The starting design is a 114-residue nanobody directed at a DUF5318 domain-containing protein from Actinomycetes. All structures and binding outcomes described here are computed predictions, not measurements.

Target sequence, possibly one domain of the protein: MWSQREVIDYALQRRSTLEALRRPGRQLARMEACDADPMLVRAAKHHGEQTKIKCPVCAKTDLVNLHYVFGEQLGQYSGRIKQTPELDKMAHEFGEFKVVVVEVCLECHWNHMILSYLLGDGVKRKPPRRQQTVEDIYG

Starting nanobody: QVQLQESGGGLVQAGGSLRLSCAASGSFSSNDIDGWYRQAPGKQREFVAISDVGYTQYAGSVKGRFTISRDNAKNTVYLQMNSLEPEDTAVYYCNVFRHHLPYWGQGTQVTVSA

This is the structural model for those sequences.
Amino acid sequence: MWSQREVIDYALQRRSTLEALRRPGRQLARMEACDADPMLVRAAKHHGEQTKIKCPVCAKTDLVNLHYVFGEQLGQYSGRIKQTPELDKMAHEFGEFKVVVVEVCLECHWNHMILSYLLGDGVKRKPPRRQQTVEDIYG
Amino acid sequence: QVQLQESGGGLVQAGGSLRLSCAASGSFSSNDIDGWYRQAPGKQREFVAISDVGYTQYAGSVKGRFTISRDNAKNTVYLQMNSLEPEDTAVYYCNVFRHHLPYWGQGTQVTVSA
């Protein structure tokens, strides 16, 4: 289990954006806040992780989180979306990478970055050896 | 959609320098992430550099020779490549994260002759 390092929490920026919805001109603010690209909505639908946090704008459904990974040792996999159970294994194998978490509402298309952090200790390791099979022993 | 325009590649002798540019459409955000990757003939695409607010990393093979930077007013990402070696020959790709989505450039060829 790896600790999160160099954590950036976007809660203040998120709150500021949501507060704009209570001022004159709130229709424009909502259009700009709920502007998830169709590809982002598709990514959230297919690769997102369900939360129990109600959408702060429409309140009609719970938010979905996307976990993007970036890093020197990820090569072409940098910028891909992963499920959270995979992240500890990846930190072991690749040593260190950045995780960026984006929340998306599938109903009104609210989207916002909520968290970013580094995972891993910087030491690249081999994946855990799988248990030997009969084929491995005799082949 | 974000449009990317890469430039600055070409043929250069070993020991020389090149500066790659990647102009992204739209405006800069502090949440943006910029990167450079490369793919040599017959090899997998590999990481070169990544940068965002407070975080910059380079591949070990280019550290000290390459520098990633950004002009925020132009929403343009640069890769300064110094002390080039024949092993740096590759197609170089800009990769940016804008509006919570990753985008790739079409690539620019860099050829380093002995």

Numbering runs sequentially along each chain and follows no antibody scheme. The nanobody sits across several target strands. Its I33, I50 and F97, one from each CDR loop, gather around target F70. Further along CDR3, H100 lies among target L40, V102, N111, H112 and M113, while L101 rests on target D37, M39 and L40. In CDR2, D52 forms a salt bridge with target K98, and framework residue Y37 hydrogen-bonds to target S78. Each variant is made from, and compared with, the best design so far, called the baseline.

The first variant, S30P+Y55F, is expected to bind about as well as the starting design, which stays the baseline. Binder S30 only grazes target Q13, and proline makes no lasting contact. F55 lies against target K98 and L118 as tyrosine does, and binder Q57 picks up target E72. The tyrosine hydroxyl therefore seems dispensable, although its removal is not tested alone.

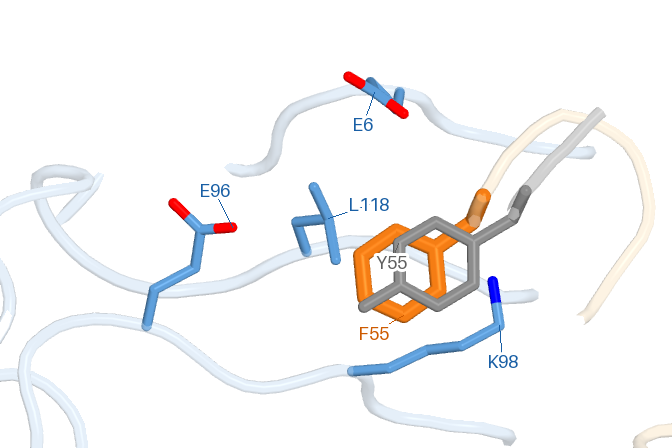
Y55F beside target K98 and L118, with the old side chain in gray, the new one in orange and target residues in blue. Here and below, any dashes link polar atoms that lie close in one sampled model; the text follows the consensus of the predictions, so the two can differ.

F97W is expected to be a far weaker binder. The original phenylalanine fits against target Y68, F70 and V100, whereas the variant cannot be placed reliably on the target. This hydrophobic patch may have too little room for tryptophan's double ring.

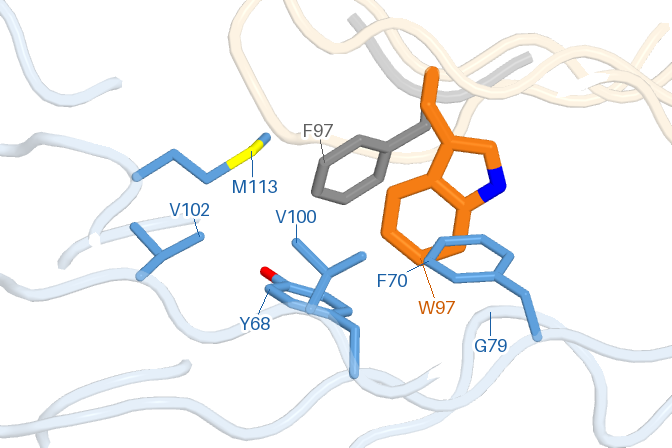
F97W laid onto the baseline pose, near target Y68, F70 and V100.

With H100W, the prediction is a weaker binder. Histidine packs into the site around target L40 and V102, hydrogen-bonding to target N111 and, through the backbone, to target Y68. No dependable arrangement emerges with tryptophan, so excess bulk is a plausible cause but only an inference.

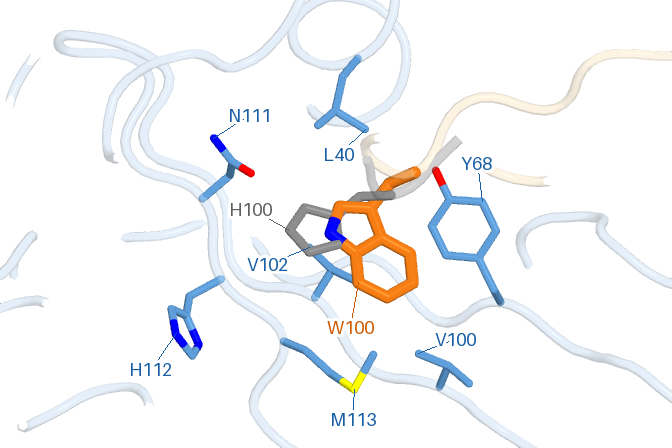
H100W among target L40, Y68, V102 and N111.

Y55W is expected to be a stronger binder and becomes the baseline. This CDR2 position touches target K98 and L118 both before and after, so new partners do not explain the gain. The broader ring may cover the leucine and the hydrocarbon stretch of the lysine more fully.

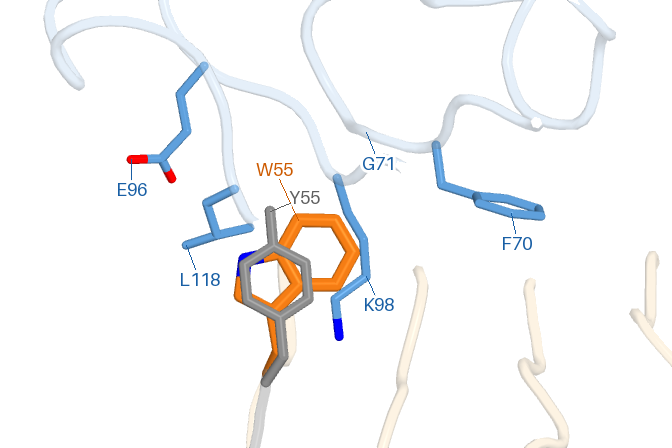
Y55W with target F70, G71, K98 and L118.

A59F gives what is expected to be a weaker binder. Alanine just brushes target E72, and phenylalanine packs against it. More contact need not be favorable: a nonpolar ring beside a glutamate may displace water from the charge while offering no hydrogen bond in return.

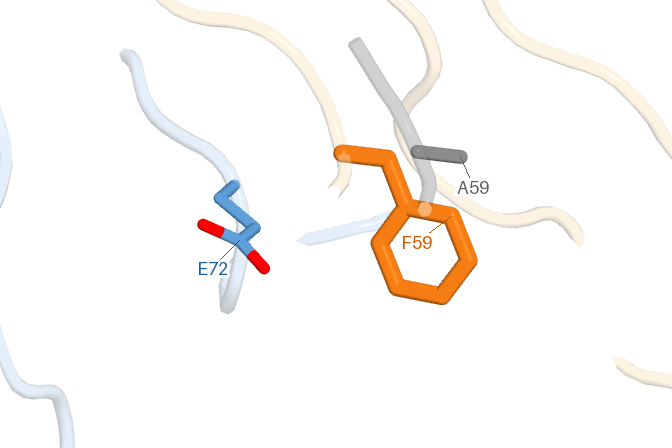
A59F next to target E72.

For I33E, a far weaker binder is expected. Isoleucine in CDR1 leans on the ring of target F70, and with glutamate the placement of the nanobody becomes uncertain. The likely cost is burying a charged group against a hydrophobic surface.

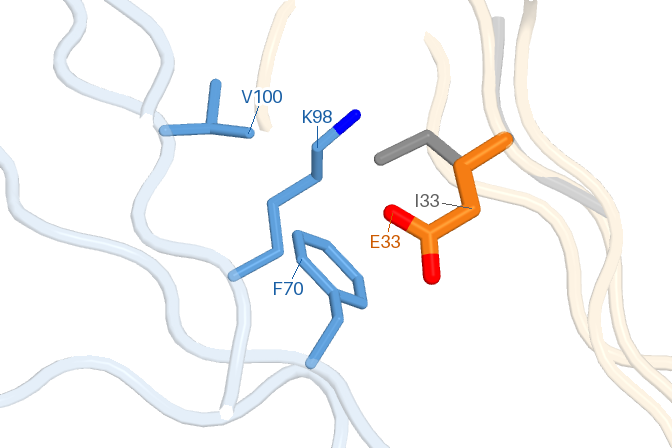
I33E overlaid on the baseline pose, with target F70, K98 and V100.

P102R is also expected to be a much weaker binder. Proline touches target Y68 in the starting design, but the arginine variant yields no trustworthy complex. A long, charged side chain may be hard to accommodate in this aromatic neighborhood.

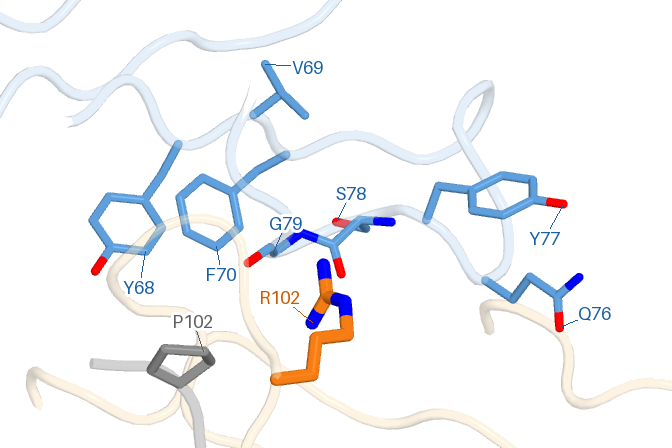
P102R superimposed on the baseline pose, near target Y68, F70 and G79.

The substitution F97L is predicted to make a far weaker binder. In the baseline, F97 reaches target Y68, F70, V100 and M113, while leucine keeps only Y68 and F70. Leucine is hydrophobic too, so reach and shape probably matter. Together with F97W, this suggests a site closely matched to phenylalanine.

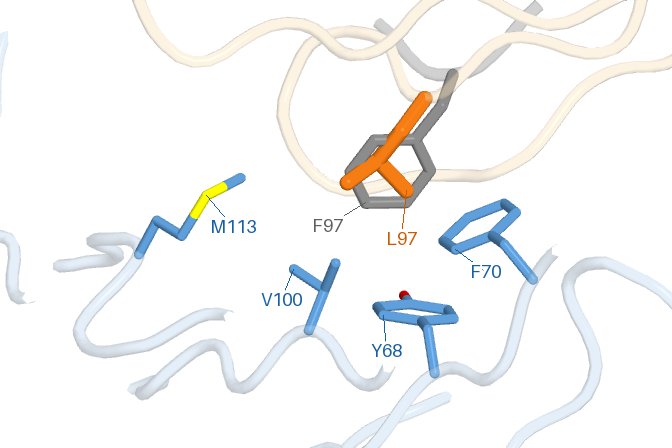
F97L facing target Y68, F70, V100 and M113.

G54T+H100F is expected to be a stronger binder, and both substitutions join W55 in the baseline. Threonine lightly touches target I8 and K98, where glycine has no steady partner. F100 keeps histidine's packing partners and the backbone hydrogen bond to target Y68, gives up the hydrogen bond to target N111, and adds target M113. Binder F97 meanwhile loses target V100. Better nonpolar packing at position 100 may outweigh the lost bond, but the credit cannot be divided between the two substitutions.

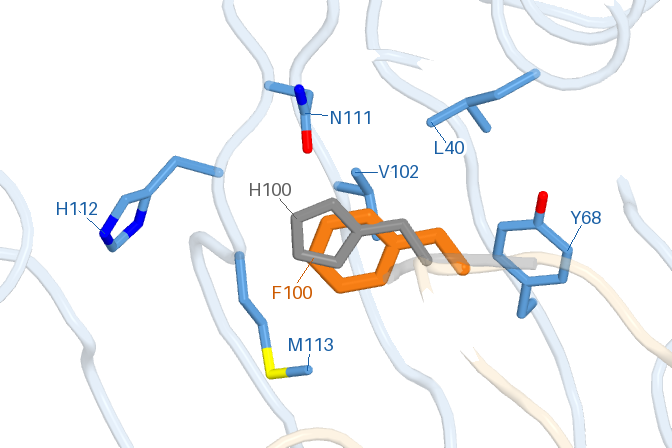
H100F surrounded by target L40, Y68, V102, N111 and M113.

The reversal W55Y is expected to produce a far weaker binder. In this baseline, tryptophan spans target F70 and G71 as well as K98 and L118, and tyrosine holds only the latter pair. Added framework contacts, binder Y37 with target S78 and binder F47 with target G71, do not compensate. The larger ring seems valuable because it bridges neighboring parts of the surface.

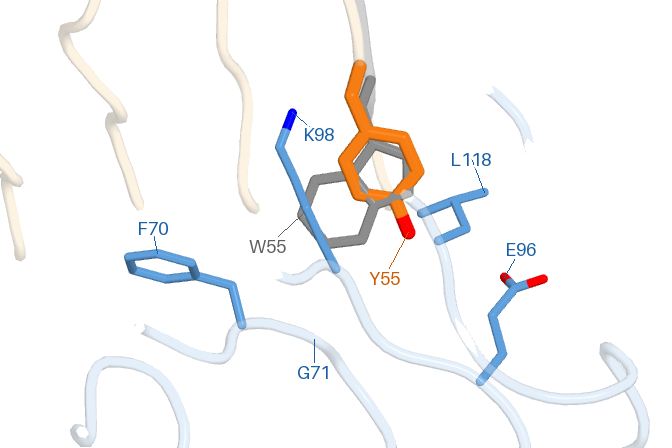
W55Y alongside target F70, G71, K98 and L118.

A far weaker binder is expected from D34V+F100P. Binder D34 has no stable target contact, F100 is extensively engaged, and the variant has no reliably modelled pose. Proline removes the aromatic ring and constrains the backbone, which could upset the hydrogen bond to target Y68. An indirect effect of D34V cannot be excluded.

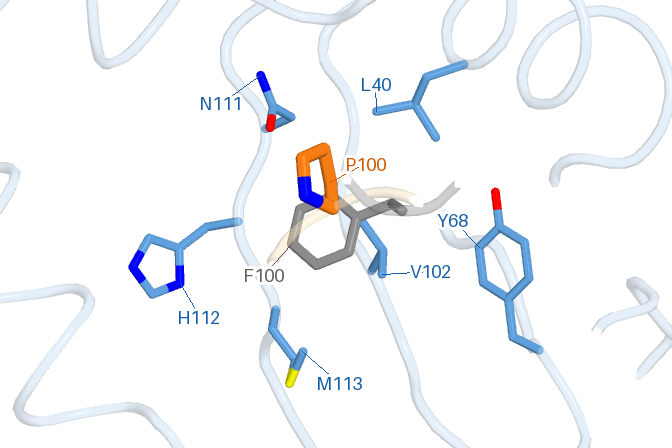
F100P with target L40, Y68, V102 and M113.

F100L+Y103R is likewise expected to be a much weaker binder. It replaces both the well-packed F100 ring and a tyrosine that only skims target D37. Arginine might in principle pair with that aspartate, but the complex is too uncertain to show new contacts, and this variant alone cannot assign the loss to either substitution.

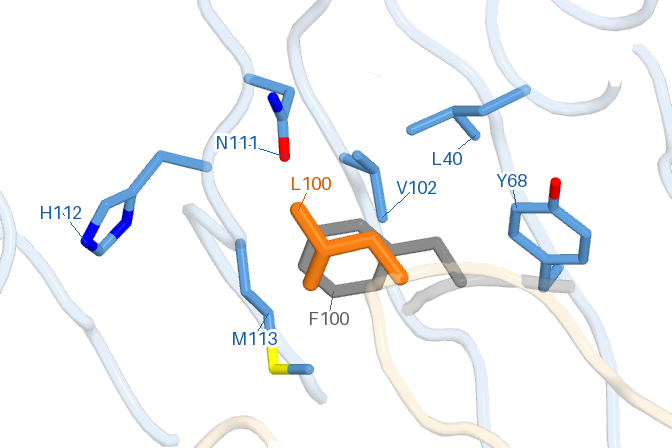
F100L, from the paired substitution, near target L40, V102 and M113.

N31I+F100H comes out as a weaker binder in the prediction. I31 keeps asparagine's contact with target M113 and adds target Y10. Histidine regains the hydrogen bond to target N111 but loses M113, and binder F97 recovers target V100. The outcome fits a preference for phenylalanine at position 100, though N31I may share the responsibility.

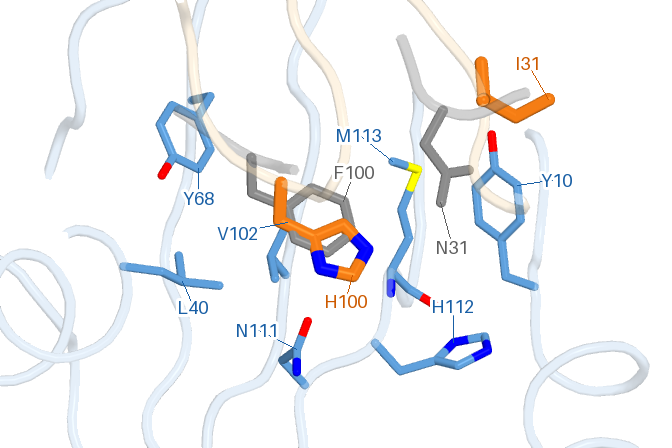
N31I and F100H with target Y10, L40, N111 and M113.

F100L on its own is expected to be a far weaker binder, so a large loss does not require Y103R. Leucine touches the same target residues as phenylalanine and keeps the backbone hydrogen bond to target Y68, leaving the result unexplained by contacts. A flat ring may fill this site more snugly than a branched side chain.

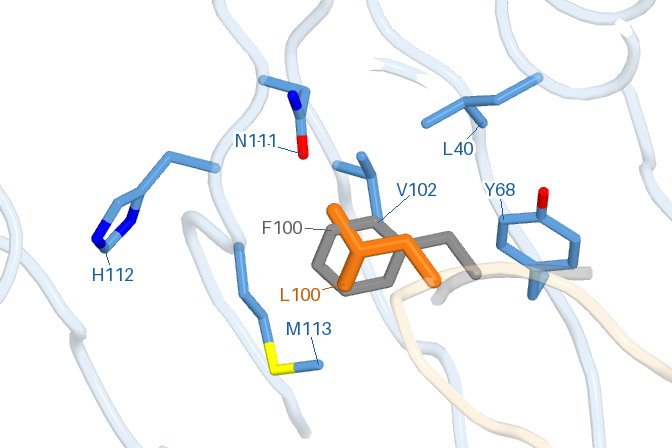
F100L among target L40, Y68, V102, N111, H112 and M113.

P102I is expected to be a stronger binder and is carried forward. In the baseline, proline no longer has a consistent target contact. Isoleucine packs against target F70 and G79, and binder F97 regains target V100. Proline is evidently replaceable, and the contrast with P102R suggests that a moderately sized nonpolar side chain suits this spot.

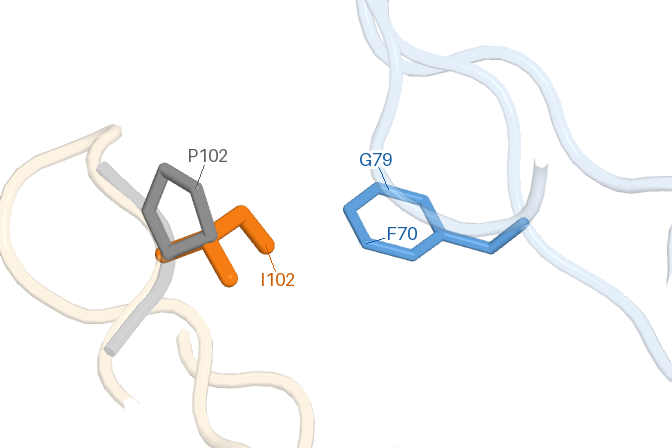
P102I beside target F70 and G79.

The best design overall carries G54T+Y55W+H100F+P102I. It is expected to be a far stronger binder than the starting design, and its interface is modelled with confidence.

Final nanobody: QVQLQESGGGLVQAGGSLRLSCAASGSFSSNDIDGWYRQAPGKQREFVAISDVTWTQYAGSVKGRFTISRDNAKNTVYLQMNSLEPEDTAVYYCNVFRHFLIYWGQGTQVTVSA

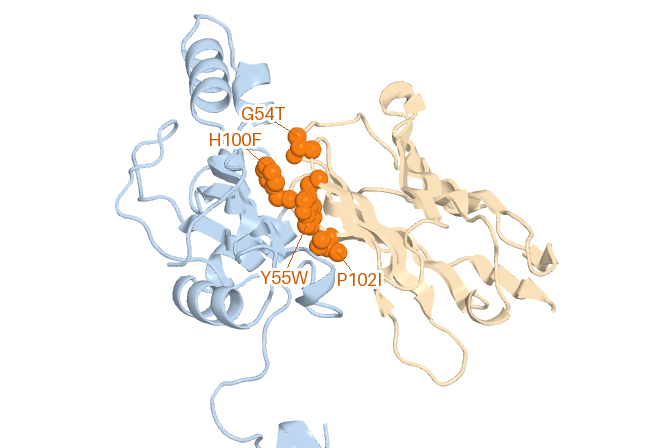
The whole final complex, with the target in pale blue, the binder in pale orange and side chains that differ from the start as orange spheres.

Against this target, the predictions favor closely fitted hydrophobic packing. Target F70 is the center, surrounded by binder I33, I50, W55, F97 and I102. Each of the main aromatic positions has its own preference. Binder position 55 favors tryptophan, which extends to target K98 and L118. Positions 97 and 100 favor phenylalanine, the latter sitting among target L40, V102 and M113 with a backbone hydrogen bond to target Y68.

Around this core, the final design has binder D52 paired with target K98, Y37 hydrogen-bonded to target S78, Q57 hydrogen-bonded to the backbone of target E72, and L101 resting on target M39 and L40. No variant tests these binder positions, and the separate value of T54 is unknown. The predictions argue against glutamate at binder position 33, arginine at 102, phenylalanine at 59, and either leucine or tryptophan at 97 or 100.